# Nanobody mutations against a terminase small subunit

The target was a terminase small subunit, or possibly one domain of it, a protein involved in viral DNA packaging.

Target sequence: MKTVSHGMDVAKQRRKFIQRIVDAPDVGGLRPNPHVQYLEYLLSLFDASVAAGQPRPASEWLPWYEEEFDA

Starting nanobody (VHH): QVQLVESGGGSVQAGGSLRLSCAASGTISRFKAMGWFRQAPGKEREGVAALEVKSGSTYYADSVKGRFTVSLDNAKNTVYLQMNSLKPEDTALYYCAADKYYAENLLDEEDYDYWGQGTQVTVSA

Folding the sequences together gives this model.
């Protein structure tokens, strides 16, 4: 059951992080994968906003990932 | 660093036209979708028009079909919104948005990760 709070689809927003983790590039055997590591951190911030009753959209964090790795 | 910068907003009388521009500082071909959204005071932000970058397919809210046209100029990294036959109900802050990954619904703001700061459109009776 999807919960819509202030018009936000929390499951859809969370899926945006997961999809990027799934699509993260292979970085030549680096462990942990720095893309995945950073995305998991950002997802934890998203999850914390939901747990605090103040859900924030993925767009608050996902550009940080893009900027960090968009070279 | 991708930045989206809107321009072209202003005040017009009902029946008038405006053309909004959204310049992207990064390569526009990296995006799968680009769109225009608007928010009137006290209302939820709503999708107005969007296009799928690769195919060129366009999508419009029912309230603007036949009056607004979204288009893309790849050479200038710019998306446009041509707004004709403007009505007072079109008064809003208009945002450009873009997305690199997934577009389940091109008029759903939740599909977009990149946003401009908005440009005001005011339509007088």
């Amino acid at each position: 059951m999807k919960t819509v709070s202030h018009g936000m689809d929390v499951a859809k927003q969370r899926r945006k992080f997961i999809q990027r983790i799934v699509d993260a590039p292979d970085v030549g055997g680096l462990r942990p994968n720095p893309h995945v590591q950073y995305l998991e951190y950002l997802l934890s911030l998203f999850d914390a906003s939901v747990a605090a009753g103040q859900p924030r959209p993925a767009s608050e964090w996902l550009p940080w990932y893009e900027e960090e790795f968009d070279a | 660093q991708v930045q989206l910068v809107e321009s072209g907003g202003g005040s017009v009388q009902a029946g008038g036209s405006l053309r909004l521009s959204c310049a992207a500082s990064g390569t526009i071909s990296r995006f799968k979708a680009m769109g225009w959204f608007r928010q009137a005071p006290g209302k939820e932000r709503e999708g107005v028009a969007a296009l799928e970058v690769k195919s060129g397919s366009t999508y419009y809210a029912d309230s603007v079909k036949g009056r607004f046209t979204v288009s893309l100029d790849n050479a200038k990294n710019t998306v446009y919104l041509q707004m004709n036959s403007l009505k007072p109900e079109d008064t809003a802050l208009y945002y450009c948005a873009a997305d690199k990954y997934y577009a389940e619904n091109l008029l759903d703001e939740e599909d977009y990760d990149y946003w401009g700061q908005g440009t005001q459109v005011t339509v007088s009776a």

The site was largely helical. One side carried the target's basic K12, R15, K16 and R20, flanked by D9 and D23. The other ran from S59, L62 and P63 to the acidic E66, E67 and D70. The starting binder met both sides mainly through CDR3.

All structures and changes in binding described here were computed rather than measured. Numbering is sequential along each chain and follows no antibody scheme. Each round was built on and compared with the baseline, the best design up to that point.

## Round 1: D113E

D113E was predicted to weaken binding. In CDR3, D113 had formed salt bridges with the target's K16 and R20 and rested against S59 and L62. Glutamate kept the charge but added a methylene, so the extra reach may have fitted poorly, although the variant could not be placed reliably.

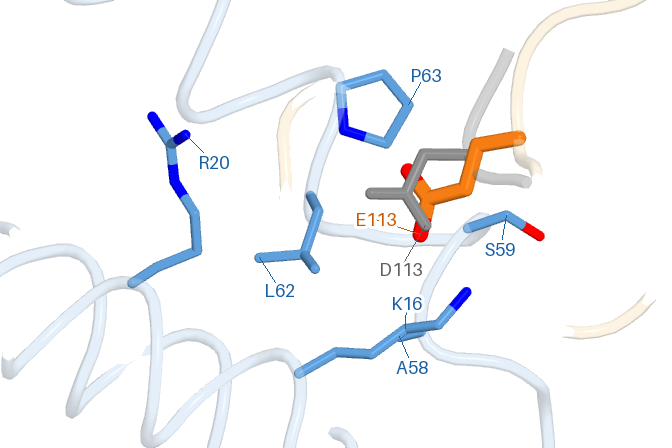
D113E, with the old side chain in gray, the new one in orange and target residues including K16, R20, S59 and L62 in blue. Each close-up shows one of several predicted models, with close polar atoms joined by dashes; the text follows the consensus of the predictions, so the two can differ.

## Round 2: E104L

With E104L, also in CDR3, the binder was expected to hold the target more loosely. E104 had paired with the target's R15, a salt bridge that leucine cannot make. That loss was a plausible cause, but where the leucine sat remained uncertain.

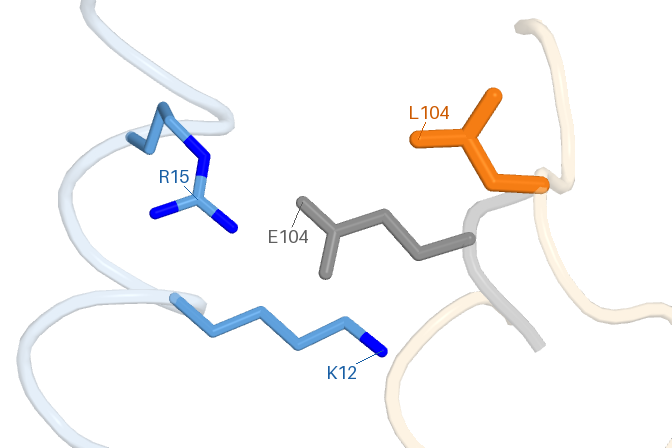
E104L beside the target's K12 and R15.

## Round 3: E110R

Had the binder taken on E110R, the predicted result would have been a loss of binding. E110 in CDR3 had lain against the target's M8, D9 and K12 and hydrogen-bonded to the backbone of D9, while its own backbone bonded to Q13 and K16. No dependable arrangement emerged for arginine, whose length and positive charge probably sat badly near the target's lysines.

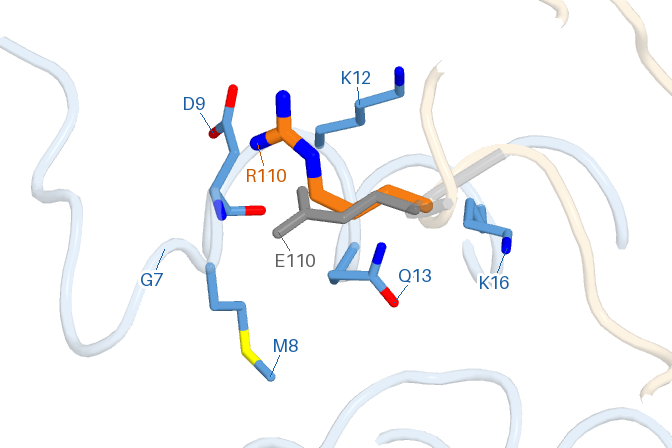
E110R laid onto the baseline's pose, with the target's M8, D9, K12, Q13 and K16.

## Round 4: D113R/Y114I

D113R/Y114I lowered the computed affinity. It reversed the charge facing the target's K16 and R20 and removed the neighboring CDR3 ring that had covered the target's P63 and E66. Either could have hurt, but the variant's contacts were unresolved and this round did not separate the mutations.

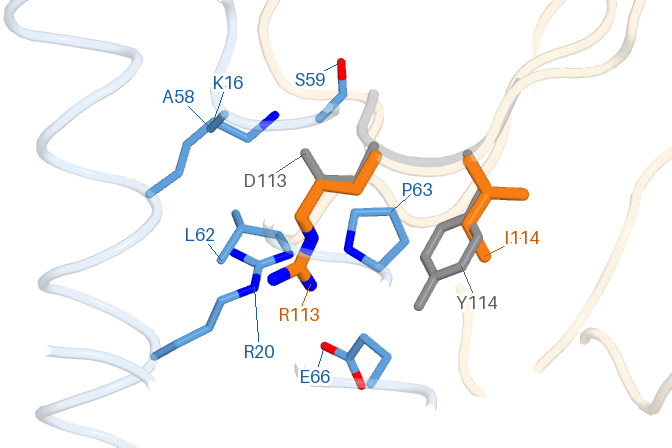
D113R/Y114I overlaid on the baseline's pose, near the target's K16, R20, P63 and E66.

## Round 5: E110L/D111Y

As for E110L/D111Y, the modelled binding was looser. Binder E110 had nestled against the target from M8 to K12, and D111 had formed a salt bridge with K12. Removing both acids presumably left CDR3 less suited to this basic surface, though there was no trustworthy structure to confirm it.

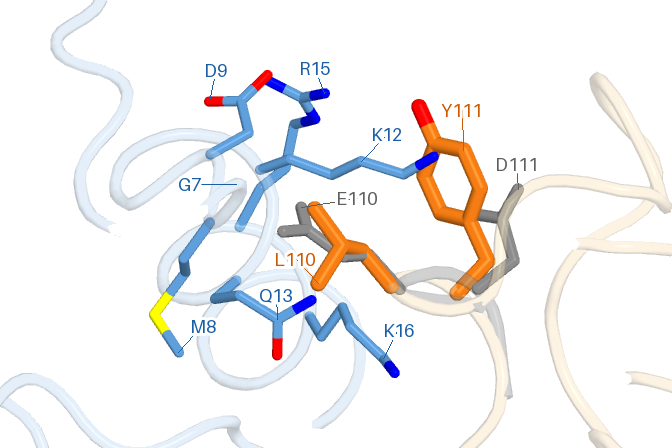
E110L/D111Y set onto the baseline's pose, with the target's D9, K12, R15 and K16.

## Round 6: E110T

Adopting E110T would have meant a drop in predicted binding. Threonine can hydrogen-bond, but it may have been too short to reach the backbone of the target's D9 as glutamate had. Its placement was unclear. Together with E110R, this suggested that the position needed glutamate's reach, its charge or both.

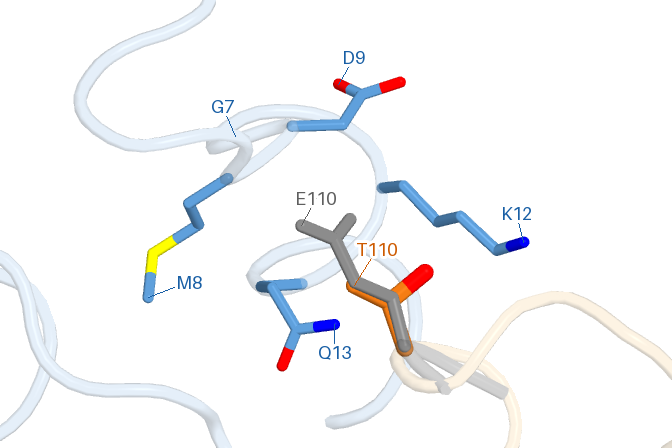
E110T superimposed on the baseline's pose, beside the target's M8, D9, K12 and Q13.

## Round 7: Y112E

Y112E weakened the modelled interaction, leaving the starting design as the baseline. Y112 in CDR3 had only grazed the target's K16 and S59, and the variant could not be positioned with confidence. Such light contacts did not explain the loss, but the ring may have supported the loop's shape.

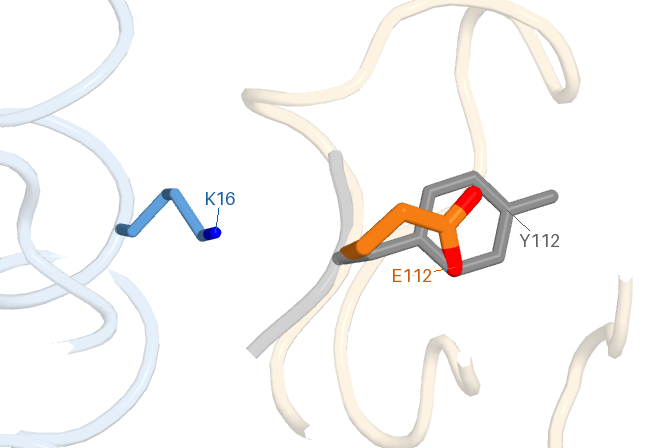
Y112E laid onto the baseline's pose, next to the target's K16.

## Round 8: K100S/Y101K

With K100S/Y101K, the nanobody was predicted to bind more tightly, and this became the baseline. In CDR3, K100 had leaned on the target's E66 and formed salt bridges with E66 and D70, whereas S100 hydrogen-bonded to E66. Y101 had lain against the target's R20 and D23, whereas K101 only brushed D23.

Elsewhere, binder R30 in CDR1 gained a salt bridge with the target's E66, and binder Y102 settled against the target's Q19 and R20. The benefit may have come from this rearrangement, and neither mutation could be credited alone.

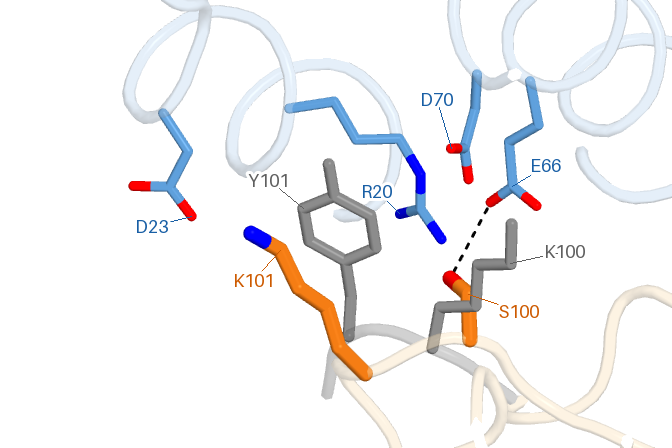
K100S/Y101K with the target's R20, D23, E66 and D70.

## Round 9: Y114I

Had Y114I been adopted, the expected result would have been a large loss of binding. At the end of CDR3, Y114 had covered the target's P63 and E66 and, in this baseline, hydrogen-bonded to E66. Isoleucine found no reliable placement. It has neither a flat ring to lay against proline nor a hydroxyl to offer glutamate, which probably accounted for the loss.

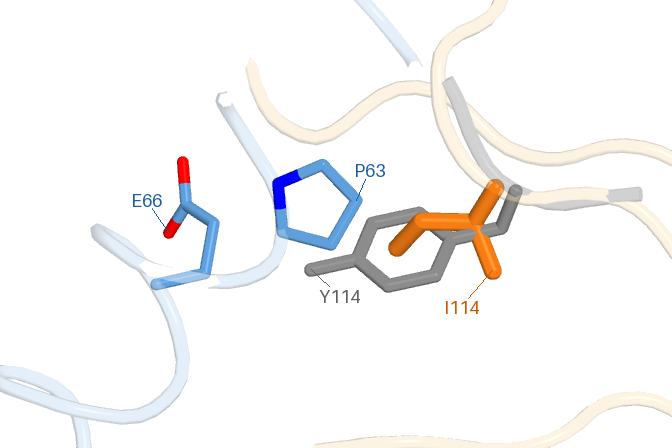
Y114I beside the target's P63 and E66.

## Round 10: S100R

S100R strengthened predicted binding and was carried forward with Y101K. Serine's hydrogen bond to the target's E66 gave way to arginine packing against the same residue, while binder R30 lost its salt bridge to E66. A long, positive side chain plausibly suited this acidic patch well enough to outweigh those losses.

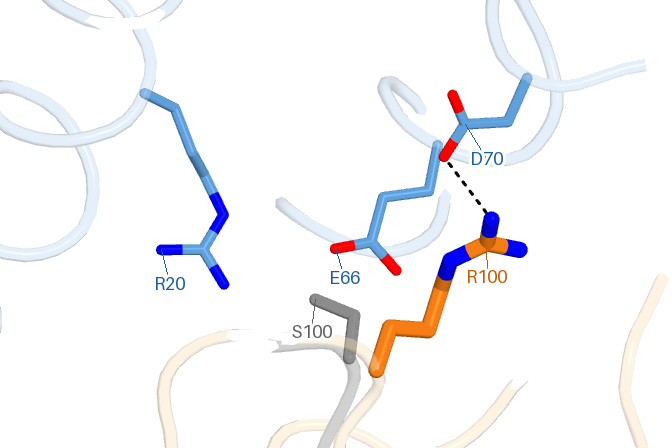
S100R among the target's R20, E66 and D70.

## Round 11: Y112T

In the case of Y112T, the computed binding was far looser. The tyrosine had again made only glancing contact with the target's K16 and S59, and the variant's pose was uncertain. With both glutamate and threonine faring poorly, a structural role for the ring seemed more likely, though the contacts could not establish it.

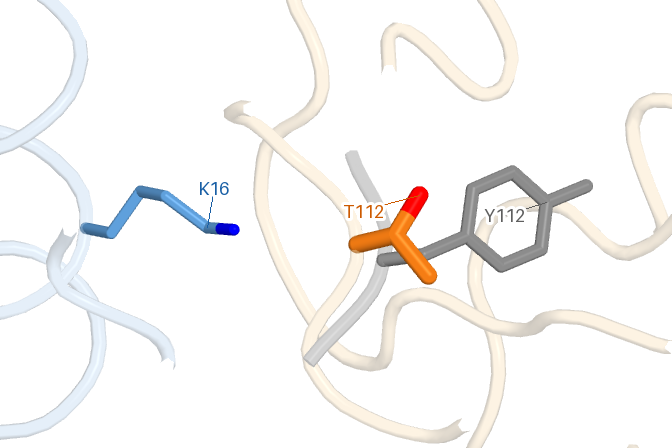
Y112T near the target's K16.

## Round 12: Y102H

Taking on Y102H would have brought a steep fall in predicted binding. Y102 in CDR3 had spread across the target's Q19, R20 and D23 and hydrogen-bonded to D23, while histidine kept no consistent contact. Binder K101 came to rest on the target's R20, and binder Q1 lost its packing against the target's E67. The smaller ring probably could not span the helix surface as tyrosine had.

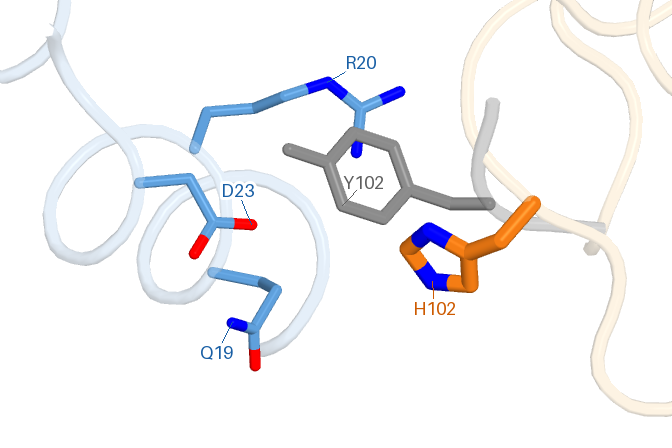
Y102H with the target's Q19, R20 and D23.

## Round 13: R100Y/Y114K

R100Y/Y114K greatly weakened modelled binding. Y100 kept arginine's packing against the target's E66 and added packing and a hydrogen bond with E67. K114 still touched the target's P63 and formed a salt bridge with E67, but lacked tyrosine's packing and hydrogen bond with E66. Binder R30 gained contact with the target's D70, and binder Q1 lost a backbone hydrogen bond to E67.

Neither the new contacts nor the easing of like-charge approaches elsewhere compensated. Round 9 made the removal of Y114 a reasonable suspect, but this pair did not isolate it.

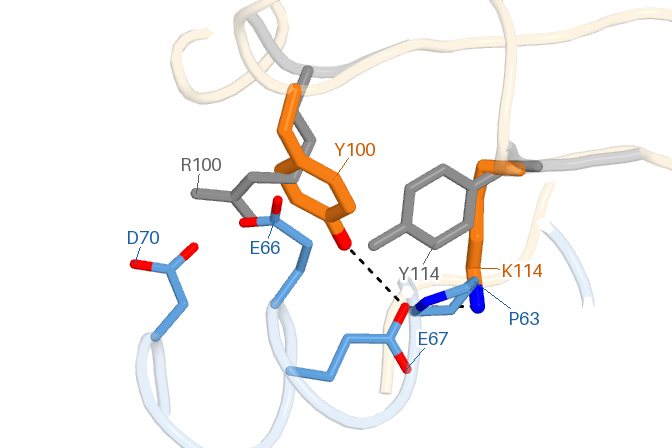
R100Y/Y114K alongside the target's P63, E66, E67 and D70.

## Round 14: D113E

On the updated baseline, D113E was again predicted to bind more loosely. Aspartate had bridged to the target's K16 and R20 and touched S59, L62 and P63, while lying close to the like-charged E66. Glutamate kept the R20 bridge and the S59 and L62 contacts, but merely packed against K16 and left P63. It no longer crowded E66, so a poorer fit of the longer acid was the likelier explanation.

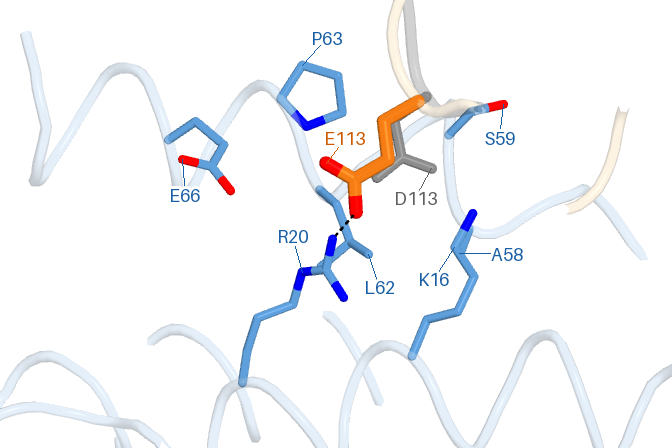
D113E amid the target's K16, R20, S59, L62, P63 and E66.

## Round 15: D111W

Had the binder acquired D111W, the computed result would have been a large loss of binding. Tryptophan lay against the target's K12 and K16 and made a backbone hydrogen bond to K16, but aspartate's salt bridge with K12 was gone. Binder E110 and Y102 also lost packing against the target's K12 and D23, respectively, and binder Q1 lost its bond to E67. The bulky ring seemed both to sacrifice a useful charge and to unsettle the wider interface.

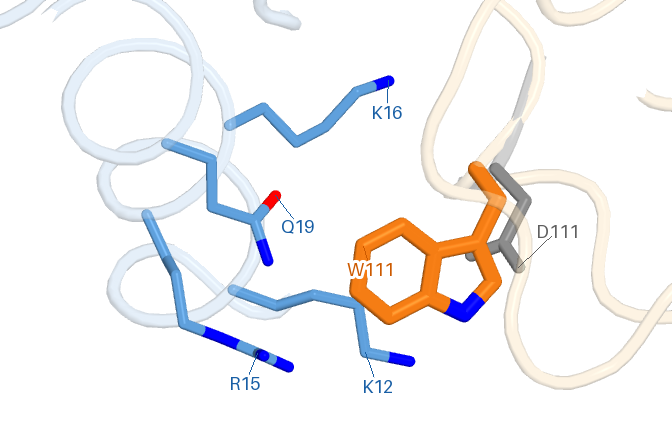
D111W beside the target's K12, R15, K16 and Q19.

## Round 16: R100F

R100F reduced the expected affinity. Phenylalanine rested on the target's E66 as arginine had, and binder D113 no longer sat close to that acid. However, the hydrogen bonds from binder Y114 to E66 and from binder Q1 to E67 disappeared. Packing alone appeared insufficient here, consistent with a benefit from arginine's charge.

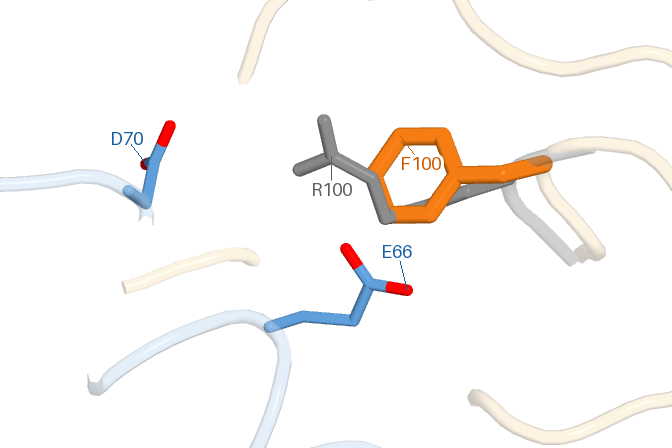
R100F with the target's E66 and D70.

## Round 17: D113L

With D113L, the binder was predicted to hold the target more tightly, and the mutation was kept. Leucine stayed against the target's S59 and L62 while giving up the P63 contact and the salt bridges with K16 and R20. Binder Q1 also lost its bond to the target's E67. In exchange, position 113 no longer put an acid near the target's E66, and binder E110 no longer crowded the target's D9.

Aspartate's salt bridges may have been offset by repulsion and the cost of burying a charge. Leucine would avoid both, whereas glutamate still had a charge to bury on a longer side chain.

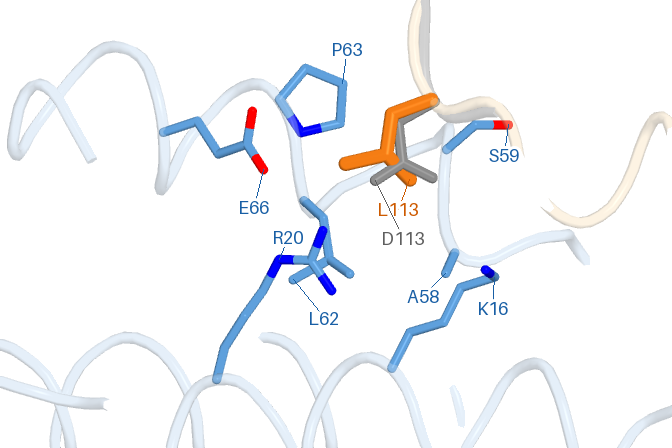
D113L among the target's K16, R20, S59, L62, P63 and E66.

## The final design: K100R/Y101K/D113L

The best design carried K100R/Y101K/D113L, with position 100 having passed through serine. It was predicted to bind far better than the start, and its interface was modelled with confidence.

Final sequence: QVQLVESGGGSVQAGGSLRLSCAASGTISRFKAMGWFRQAPGKEREGVAALEVKSGSTYYADSVKGRFTVSLDNAKNTVYLQMNSLKPEDTALYYCAADRKYAENLLDEEDYLYWGQGTQVTVSA

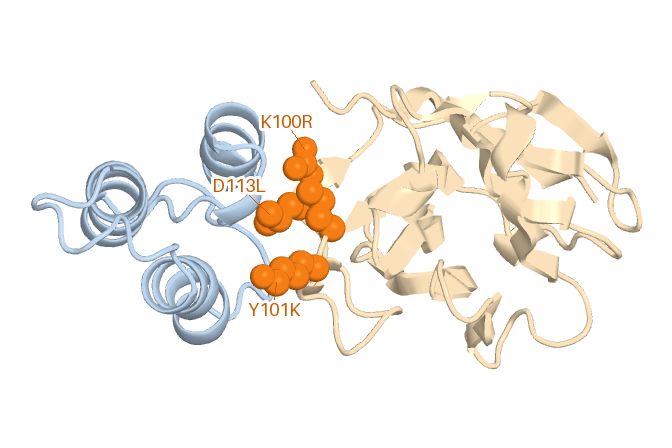
The whole final complex, with the target in pale blue, the binder in pale orange and the side chains of K100R/Y101K/D113L as orange spheres.

## What this target wants from a binder

The predictions favored a CDR3 with acids toward the target's K12 and a long basic residue toward its E66. In the final design, binder D108 and D111 formed salt bridges with K12, while E110 hydrogen-bonded to the target's D9, Q13 and K16 through side chain and backbone. Binder R100 formed a salt bridge with E66, and had outperformed serine and phenylalanine. D108 and framework V2, whose backbone bonded to the target's E67, were never varied, and Y101K was never tested alone.

Tyrosine was favored at binder position 102, across the target's Q19, R20 and D23, and at 114, over its P63 and E66. It was also favored at 112 despite little direct contact. At 113, the preference was for leucine against the target's S59 and L62, even at the price of salt bridges.

The predictions argued against replacing those tyrosines, removing the acids at binder positions 104, 110 or 111, or lengthening the acid at 113. They favored matching the target's charges at either side of the site, with a neutral, hydrophobic side chain where its basic and acidic surfaces met.